# A minibinder against Haemophilus transferrin-binding protein B

The target was a Haemophilus protein containing a transferrin-binding protein B C-lobe/N-lobe beta-barrel domain. Its binding site lay across the barrel's strands, where tyrosines and aliphatic side chains were interspersed with glycines and bordered by acidic residues.

Target sequence: MAGVIQYSGYAAHLYNTVPRNPGVDKVVPGKVDINVDFGTKKLAGKIVATDNYQFGADSVVNLSADVKGNKFEGSLNGTSTEGAFYGKDAAELTGYYVNPDKKYLGVYGASKQ

Starting binder sequence: MSEKQRMLVAGLFAIRKLLTEDLTPEEREREAERAVERIYERPFKRMSEEEREKLEGAYEGLRDLIMKVAREPR

The two are predicted to dock like this:
């Protein structure tokens, strides 16, 4: 049984740095790729900035979560994430992630490939 | 910028406000409700019915995330 399903989509990433122009938020567009193994109930994801943008000091955000029903939640290296599946046969997923120590936060939405 | 990306950005700012500002539970609920209205109402005012159907899944996901963050203590 094929247990691994690939999802791809978009993310919006907020990197809370001290900007050279104070008060300007730095929202960075990103691309999300997620593999969900519905047999083992594990989700692993990777978010990178699109084109030549950067997530500040981090080049990539890695996600790890356990799937419970139509929801998922987990953490990896201080980055916590949670979200849910939507649509027929879990056609889409939406979630957010946060790392308090590295001071970033993001939201993602992806569709089954 | 696509409408899905605009919705993600709007949701991101709503979630940041809920996670970082010192809001009462009532203020959190009200802010979340306002954010969901802006994400939903604004795209629909500019879209055909066909486009709205394509965005419904993203709306549901962002609405659920925003309301969950507003209602759960951190």
């Amino acid at each position: 049984m094929a247990g691994v399903i690939q999802y791809s989509g978009y993310a919006a990433h907020l990197y809370n740095t001290v900007p050279r122009n104070p008060g300007v938020d730095k929202v960075v567009p990103g691309k999300v790729d997620i593999n969900v193994d519905f047999g083992t109930k594990k989700l692993a994801g990777k978010i990178v900035a699109t084109d030549n943008y950067q997530f500040g000091a981090d080049s990539v955000v890695n996600l790890s979560a356990d799937v419970k029903g139509n929801k998922f939640e987990g953490s990896l290296n201080g980055t916590s994430t949670e979200g849910a599946f939507y649509g027929k046969d879990a056609a889409e997923l939406t979630g957010y992630y946060v790392n308090p120590d590295k001071k970033y936060l993001g939201v993602y939405g992806a569709s089954k490939q | 910028m696509s409408e899905k990306q605009r919705m993600l950005v709007a949701g991101l700012f709503a979630i940041r406000k809920l996670l970082t500002e010192d809001l009462t539970p009532e203020e959190r609920e009200r802010e979340a409700e306002r954010a969901v209205e802006r994400i939903y109402e604004r795209p629909f005012k500019r879209m055909s019915e066909e486009e709205r159907e394509k965005l419904e899944g993203a709306y549901e996901g962002l609405r659920d995330l925003i309301m969950k963050v507003a209602r759960e203590p951190r």

The 74-residue binder faced this surface with its first and third helices. All structures and binding outcomes described here were computational estimates, and none was measured. Each design was made from, and compared with, the best one so far, called the working design. Mutations always refer to the binder.

1. The mutation p.Leu65Phe enlarged a helix 3 leucine that lay against target Gly95 and Tyr96. Predicted affinity decreased sharply, and the starting sequence remained the working design. The variant could not be placed reliably on the target, so its contacts were unknown; the rigid ring may have fitted poorly where leucine had sat.

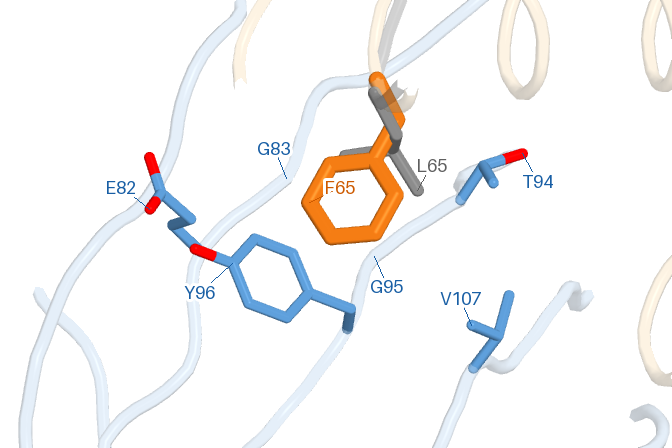
Binder p.Leu65Phe, laid onto the earlier pose near target Gly95 and Tyr96, with the old side chain gray, the new one orange and target residues blue. Throughout, dashed lines are the polar contacts of just the one model drawn; the text follows the consensus of the predictions, so the two can differ.

2. This design combined p.Gly57Arg, p.Gly61Ala and p.Leu65Val. Binder Gly57 had grazed target Glu92, Gly61 had grazed target Tyr86 and Thr94, and Leu65 had covered target Gly95 and Tyr96. The result was expected to be a much weaker binder and was dropped. Arg57 and Ala61 both met target Tyr86, but binder Asp64 lost its hydrogen bond to that tyrosine, and Val65 no longer reached Gly95. Helix 3 had probably shifted, although no single mutation could be blamed.

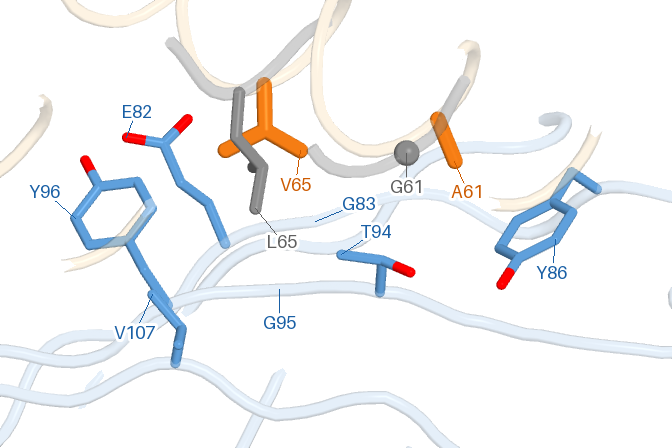
Binder p.Leu65Val and p.Gly61Ala beside target Tyr86, Thr94, Gly95 and Tyr96.

3. In helix 3, p.Ala58Thr replaced an alanine in marginal contact with target Glu92. It was predicted to stabilize the complex and entered the working design. Threonine brushed both Glu92 and target Thr94, but such light contacts did not clearly explain the gain.

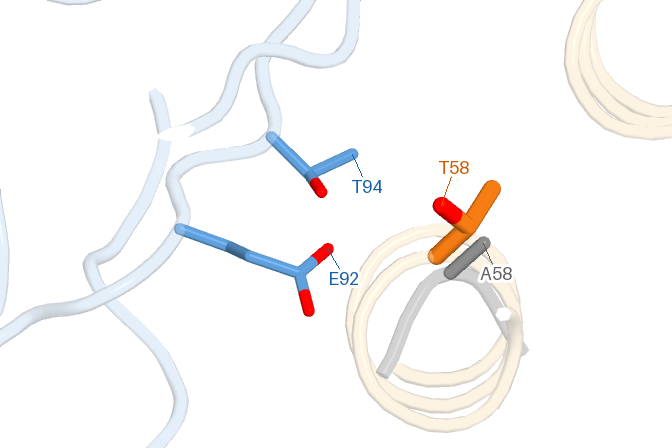
Binder p.Ala58Thr near target Glu92 and Thr94.

4. The mutation p.Val69Ile lengthened a helix 3 side chain resting on target Tyr96. Predicted affinity increased, and the mutation was carried forward. Isoleucine kept the same partner, and its extra carbon plausibly covered the aromatic ring more fully.

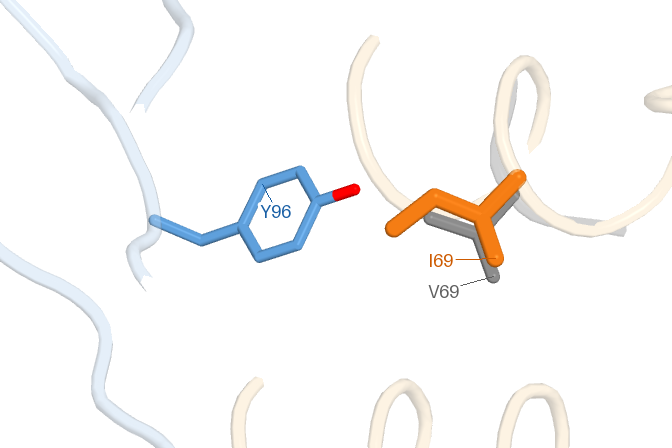
Binder p.Val69Ile beside target Tyr96.

5. With p.Glu50Ser, helix 3 gave up a charged residue that had no persistent contact with the target. Predicted affinity was essentially unchanged, and the working design stood. Serine found no partner either, consistent with a position outside the interface.

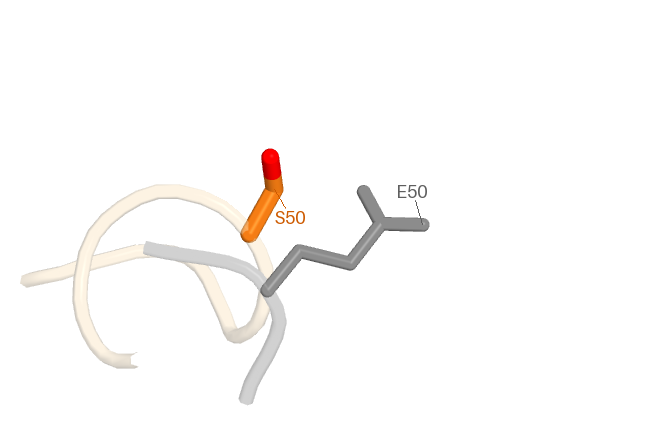
Binder p.Glu50Ser, with no target residue near enough to be drawn.

6. The mutation p.Lys68Leu replaced a helix 3 lysine that formed a salt bridge with target Glu82. It was predicted to destabilize the complex and was not kept. Leucine only skimmed the glutamate, and the lost charge pairing was the likely cost.

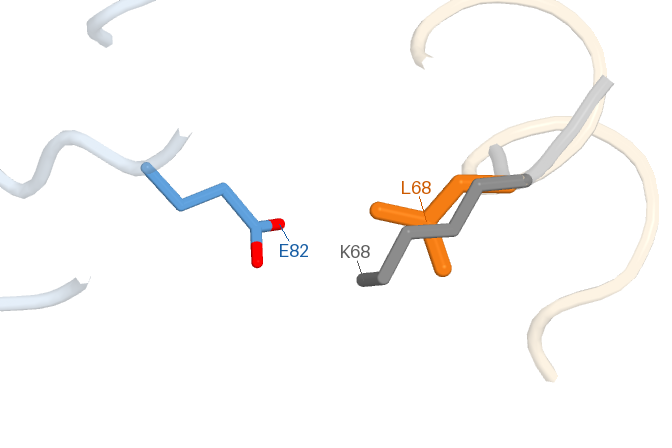
Binder p.Lys68Leu beside target Glu82.

7. At the same position, p.Lys68Tyr put a phenol in place of the amine paired with target Glu82. This design was expected to be a weaker binder, so lysine stayed. Tyrosine did form a hydrogen bond to Glu82. Together with the leucine result, this suggested that the acidic partner favored a positive charge over a neutral donor.

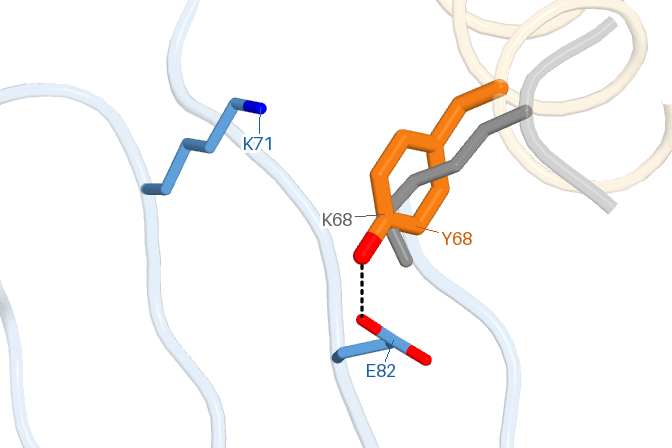
Binder p.Lys68Tyr near target Glu82 and Lys71.

8. In helix 1, p.Lys4Phe exchanged a lysine lying against target Tyr10 for an aromatic residue. Predicted affinity stayed about level, and the mutation was not adopted. Phenylalanine touched Tyr10 and also target Gly109, a wider footprint that brought no evident benefit.

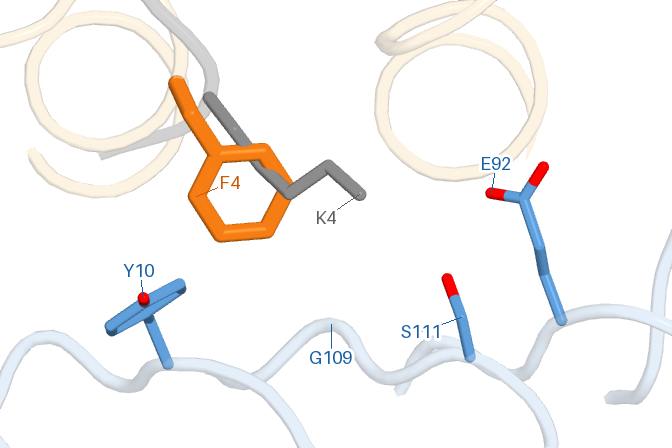
Binder p.Lys4Phe among target Tyr10, Glu92, Gly109 and Ser111.

9. The mutation p.Leu12Gln altered a helix 1 leucine nestled among target Ala12, His13, Leu14, Val27, Leu105, Gly106 and Val107. Predicted affinity decreased, and leucine was retained. Glutamine made a hydrogen bond to the backbone of target Ala12 but lost touch with His13, Val27 and Gly106. The new bond apparently could not repay the poorer packing and the burial of an amide in a largely nonpolar patch.

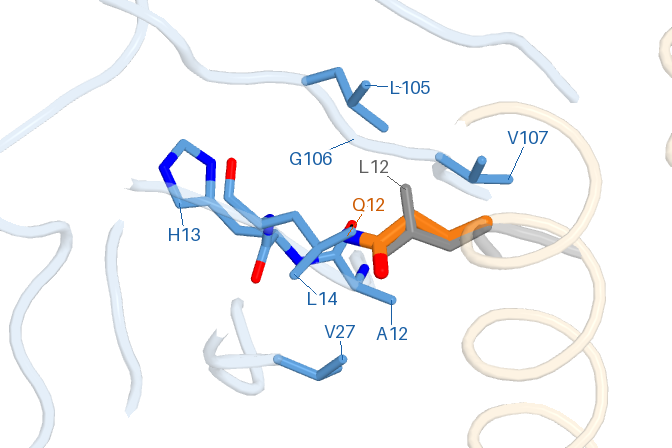
Binder p.Leu12Gln among target Ala12, Leu14, Val27, Leu105 and Val107.

10. The charge reversal p.Glu60Arg changed a helix 3 residue that leaned on target Tyr86. It was predicted to leave the stability of the complex much as it was, and glutamate remained. Arginine leaned on the same ring, suggesting that this contact relied more on the side chain's carbon stem than on its charge.

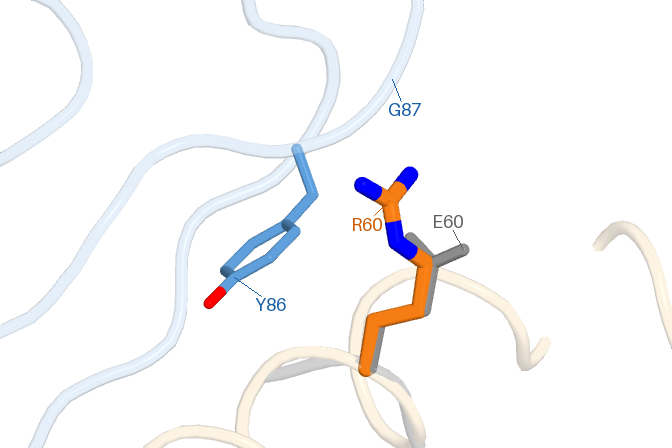
Binder p.Glu60Arg near target Tyr86 and Gly87.

11. With p.Leu65Asp, an acid replaced the leucine that by now spanned target Thr94, Gly95 and Tyr96. The design was expected to be a weaker binder and was set aside. Aspartate kept only Tyr96. It was probably too short to cover the strand, and its charge costly to shield from water.

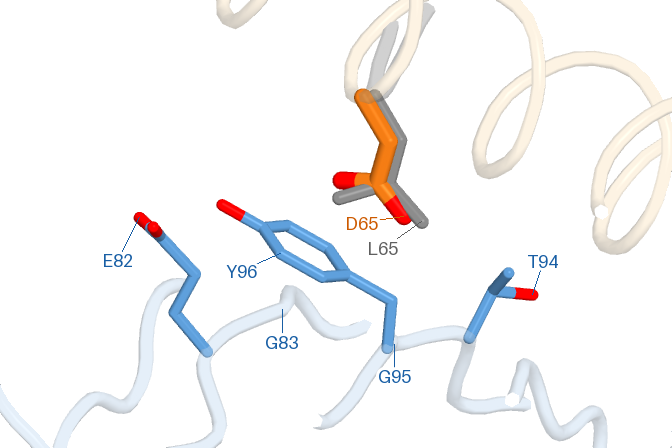
Binder p.Leu65Asp near target Glu82, Thr94, Gly95 and Tyr96.

12. This design joined p.Leu12Ile, p.Lys54Leu and p.Leu65Phe. Binder Leu12 had filled the patch around target Leu14 and Val107, Lys54 had grazed target Glu92, and Leu65 had spanned target Thr94 to Tyr96. Together the mutations were predicted to destabilize the complex greatly, and none was kept. Ile12 and Leu54 preserved the earlier contacts, while Phe65 added target Gly83, so the contacts did not explain the loss. Phenylalanine was the leading suspect, having fared badly alone in design 1.

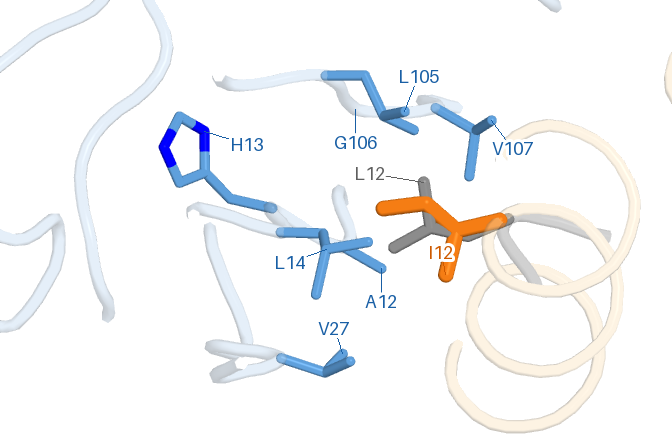
Binder p.Leu12Ile among target Ala12, Leu14, Val27, Leu105 and Val107.

13. The mutations p.Gln5Glu, p.Phe13Leu and p.Met47Arg came together. In helix 1, Gln5 had formed a hydrogen bond to the backbone of target Ala11, and Phe13 had rested on target Val27; Met47, in a binder loop, had no lasting target contact. Predicted affinity increased, and all three passed into the working design. Glu5 lay against target Tyr10 in place of the hydrogen bond, Leu13 kept Val27, and Arg47 remained unengaged, while binder Ile15 lost contact with target Tyr96. These changes offered no clear reason for the gain, which could not be assigned to one mutation.

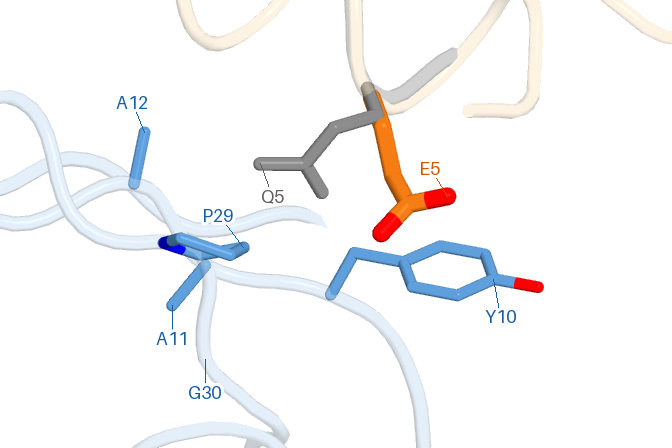
Binder p.Gln5Glu near target Tyr10, Ala11 and Pro29.

14. The mutation p.Lys4Tyr replaced a lysine that now only brushed target Tyr10, Glu92 and Ser111. A weaker binder was expected, and the working design was left as it was. Tyrosine nevertheless packed against target Tyr10 and Gly109 and formed hydrogen bonds to the backbone of target Gly109 and Ala110. The richer contacts did not account for the outcome.

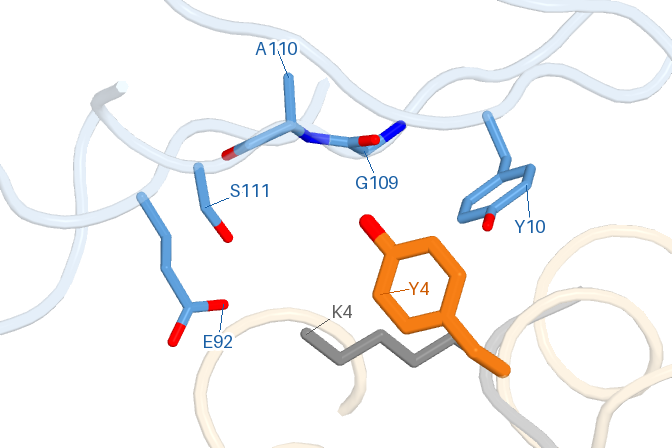
Binder p.Lys4Tyr beside target Tyr10, Gly109 and Ala110.

15. This design carried p.Gly61Met, p.Asp64Glu and p.Glu72His. Binder Gly61 had skimmed target Tyr86 and Thr94, Asp64 had packed against and hydrogen-bonded to Tyr86, and the loop residue Glu72 had sat near the like charge of target Glu82. Predicted affinity decreased steeply, and the design was discarded. Met61 reached Thr94, but Glu64 and His72 had no steady partners. Binder Glu60 also lost Tyr86, and binder Arg16 and Leu19 lost target Leu105. Bulk at position 61 or the longer acid at 64 may have unseated the binder, outweighing any relief of charge repulsion.

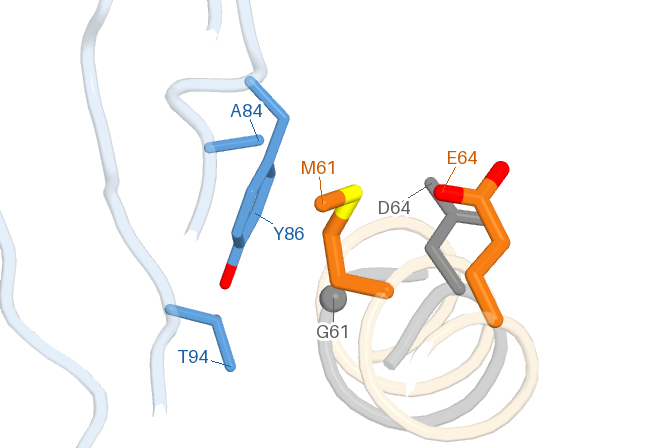
Binder p.Gly61Met and p.Asp64Glu near target Ala84, Tyr86 and Thr94.

16. The mutations p.Leu12Ser, p.Ile15Leu and p.Ile69Arg changed residues that had touched, respectively, the patch around target Leu14, target Leu105 and target Tyr96. The combination was predicted to destabilize the complex and was not retained. Ser12 kept only target Ala12, Leu14 and Val107, while Leu15 and Arg69 both lay on Tyr96. Underfilling at position 12 was a plausible cause, in line with design 9, though the other mutations could have contributed.

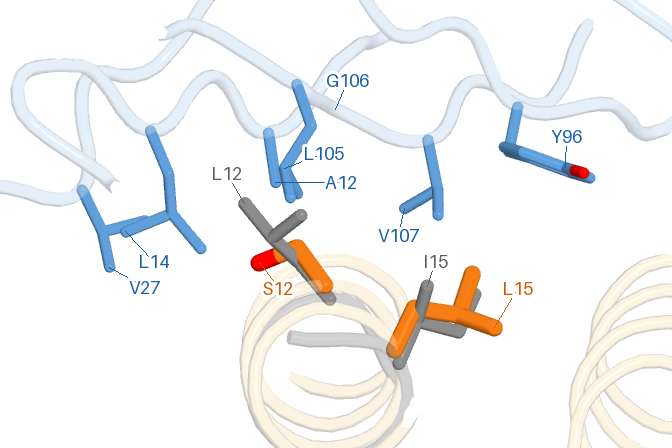
Binder p.Leu12Ser and p.Ile15Leu among target Leu14, Tyr96, Leu105 and Val107.

17. With p.Lys4Glu, the charge was reversed on the residue that lightly touched target Tyr10, Glu92 and Ser111. Predicted affinity scarcely moved, so lysine stayed. Glutamate settled against Tyr10, and the sign of the charge seemed to matter little here.

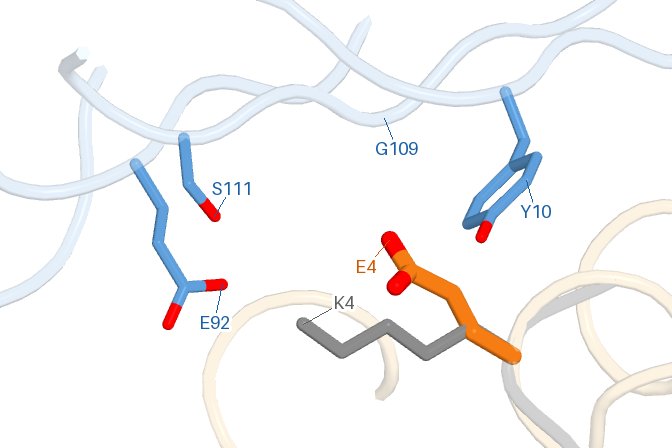
Binder p.Lys4Glu among target Tyr10, Glu92, Gly109 and Ser111.

18. This design combined p.Lys4Glu, p.Glu5Arg and p.Gly61Leu. Binder Lys4 had grazed target Tyr10, Glu92 and Ser111, Glu5 had rested on Tyr10, and Gly61 had skimmed target Tyr86 and Thr94. It was expected to be a far weaker binder and was rejected. No dependable bound arrangement emerged. Since p.Lys4Glu alone had been neutral, suspicion fell on Arg5 and especially Leu61, because the other designs that replaced this glycine had also fared very poorly.

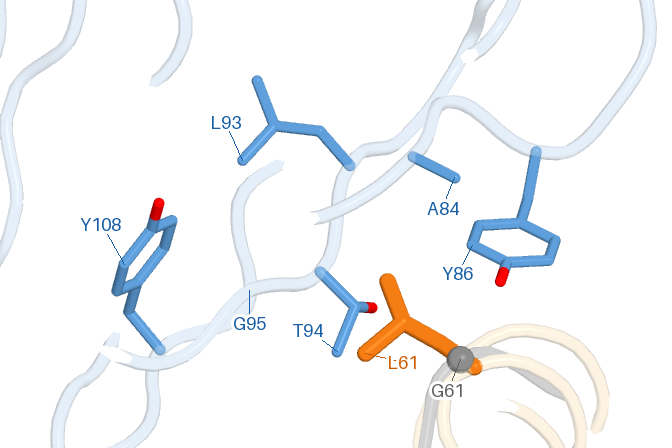
Binder p.Gly61Leu, laid onto the earlier pose near target Ala84, Tyr86 and Thr94.

The best design overall was design 13, which carried p.Gln5Glu, p.Phe13Leu, p.Met47Arg, p.Ala58Thr and p.Val69Ile. It was expected to be a much stronger binder than the starting sequence, and its interface was modelled with confidence.

Final binder sequence: MSEKERMLVAGLLAIRKLLTEDLTPEEREREAERAVERIYERPFKRRSEEEREKLEGTYEGLRDLIMKIAREPR

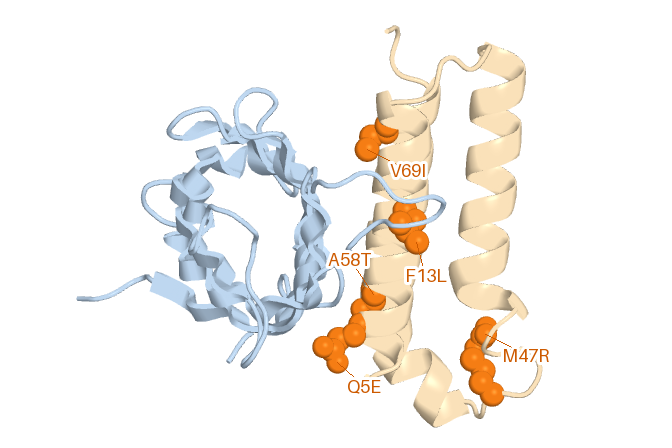
The final complex, with the target pale blue, the binder pale orange and side chains that differ from the start as orange spheres.

The predictions favored an aliphatic core with polar partners at its rim. On binder helix 1, Leu12 filled the patch around target Leu14 and Val107, flanked by binder Leu8, Val9, Leu13, Ile15 and Leu19. On helix 3, leucine at 65 suited target Thr94 to Tyr96, isoleucine at 69 suited Tyr96 better than valine did, and threonine was preferred to alanine at 58. At the rim, a positive charge at binder position 68 was favored opposite target Glu82. Binder Arg16 paired with target Asp25, and binder Asp64 with target Tyr86, although neither was tested alone.

The predictions disfavored polar residues at binder position 12, an aromatic ring or an acid at 65, and neutral residues at 68. They also pointed toward keeping glycine at 61, though it was only ever replaced alongside other mutations. Positions 50 and 60 tolerated the changes tried, and adding contacts at position 4 brought no gain in predicted affinity.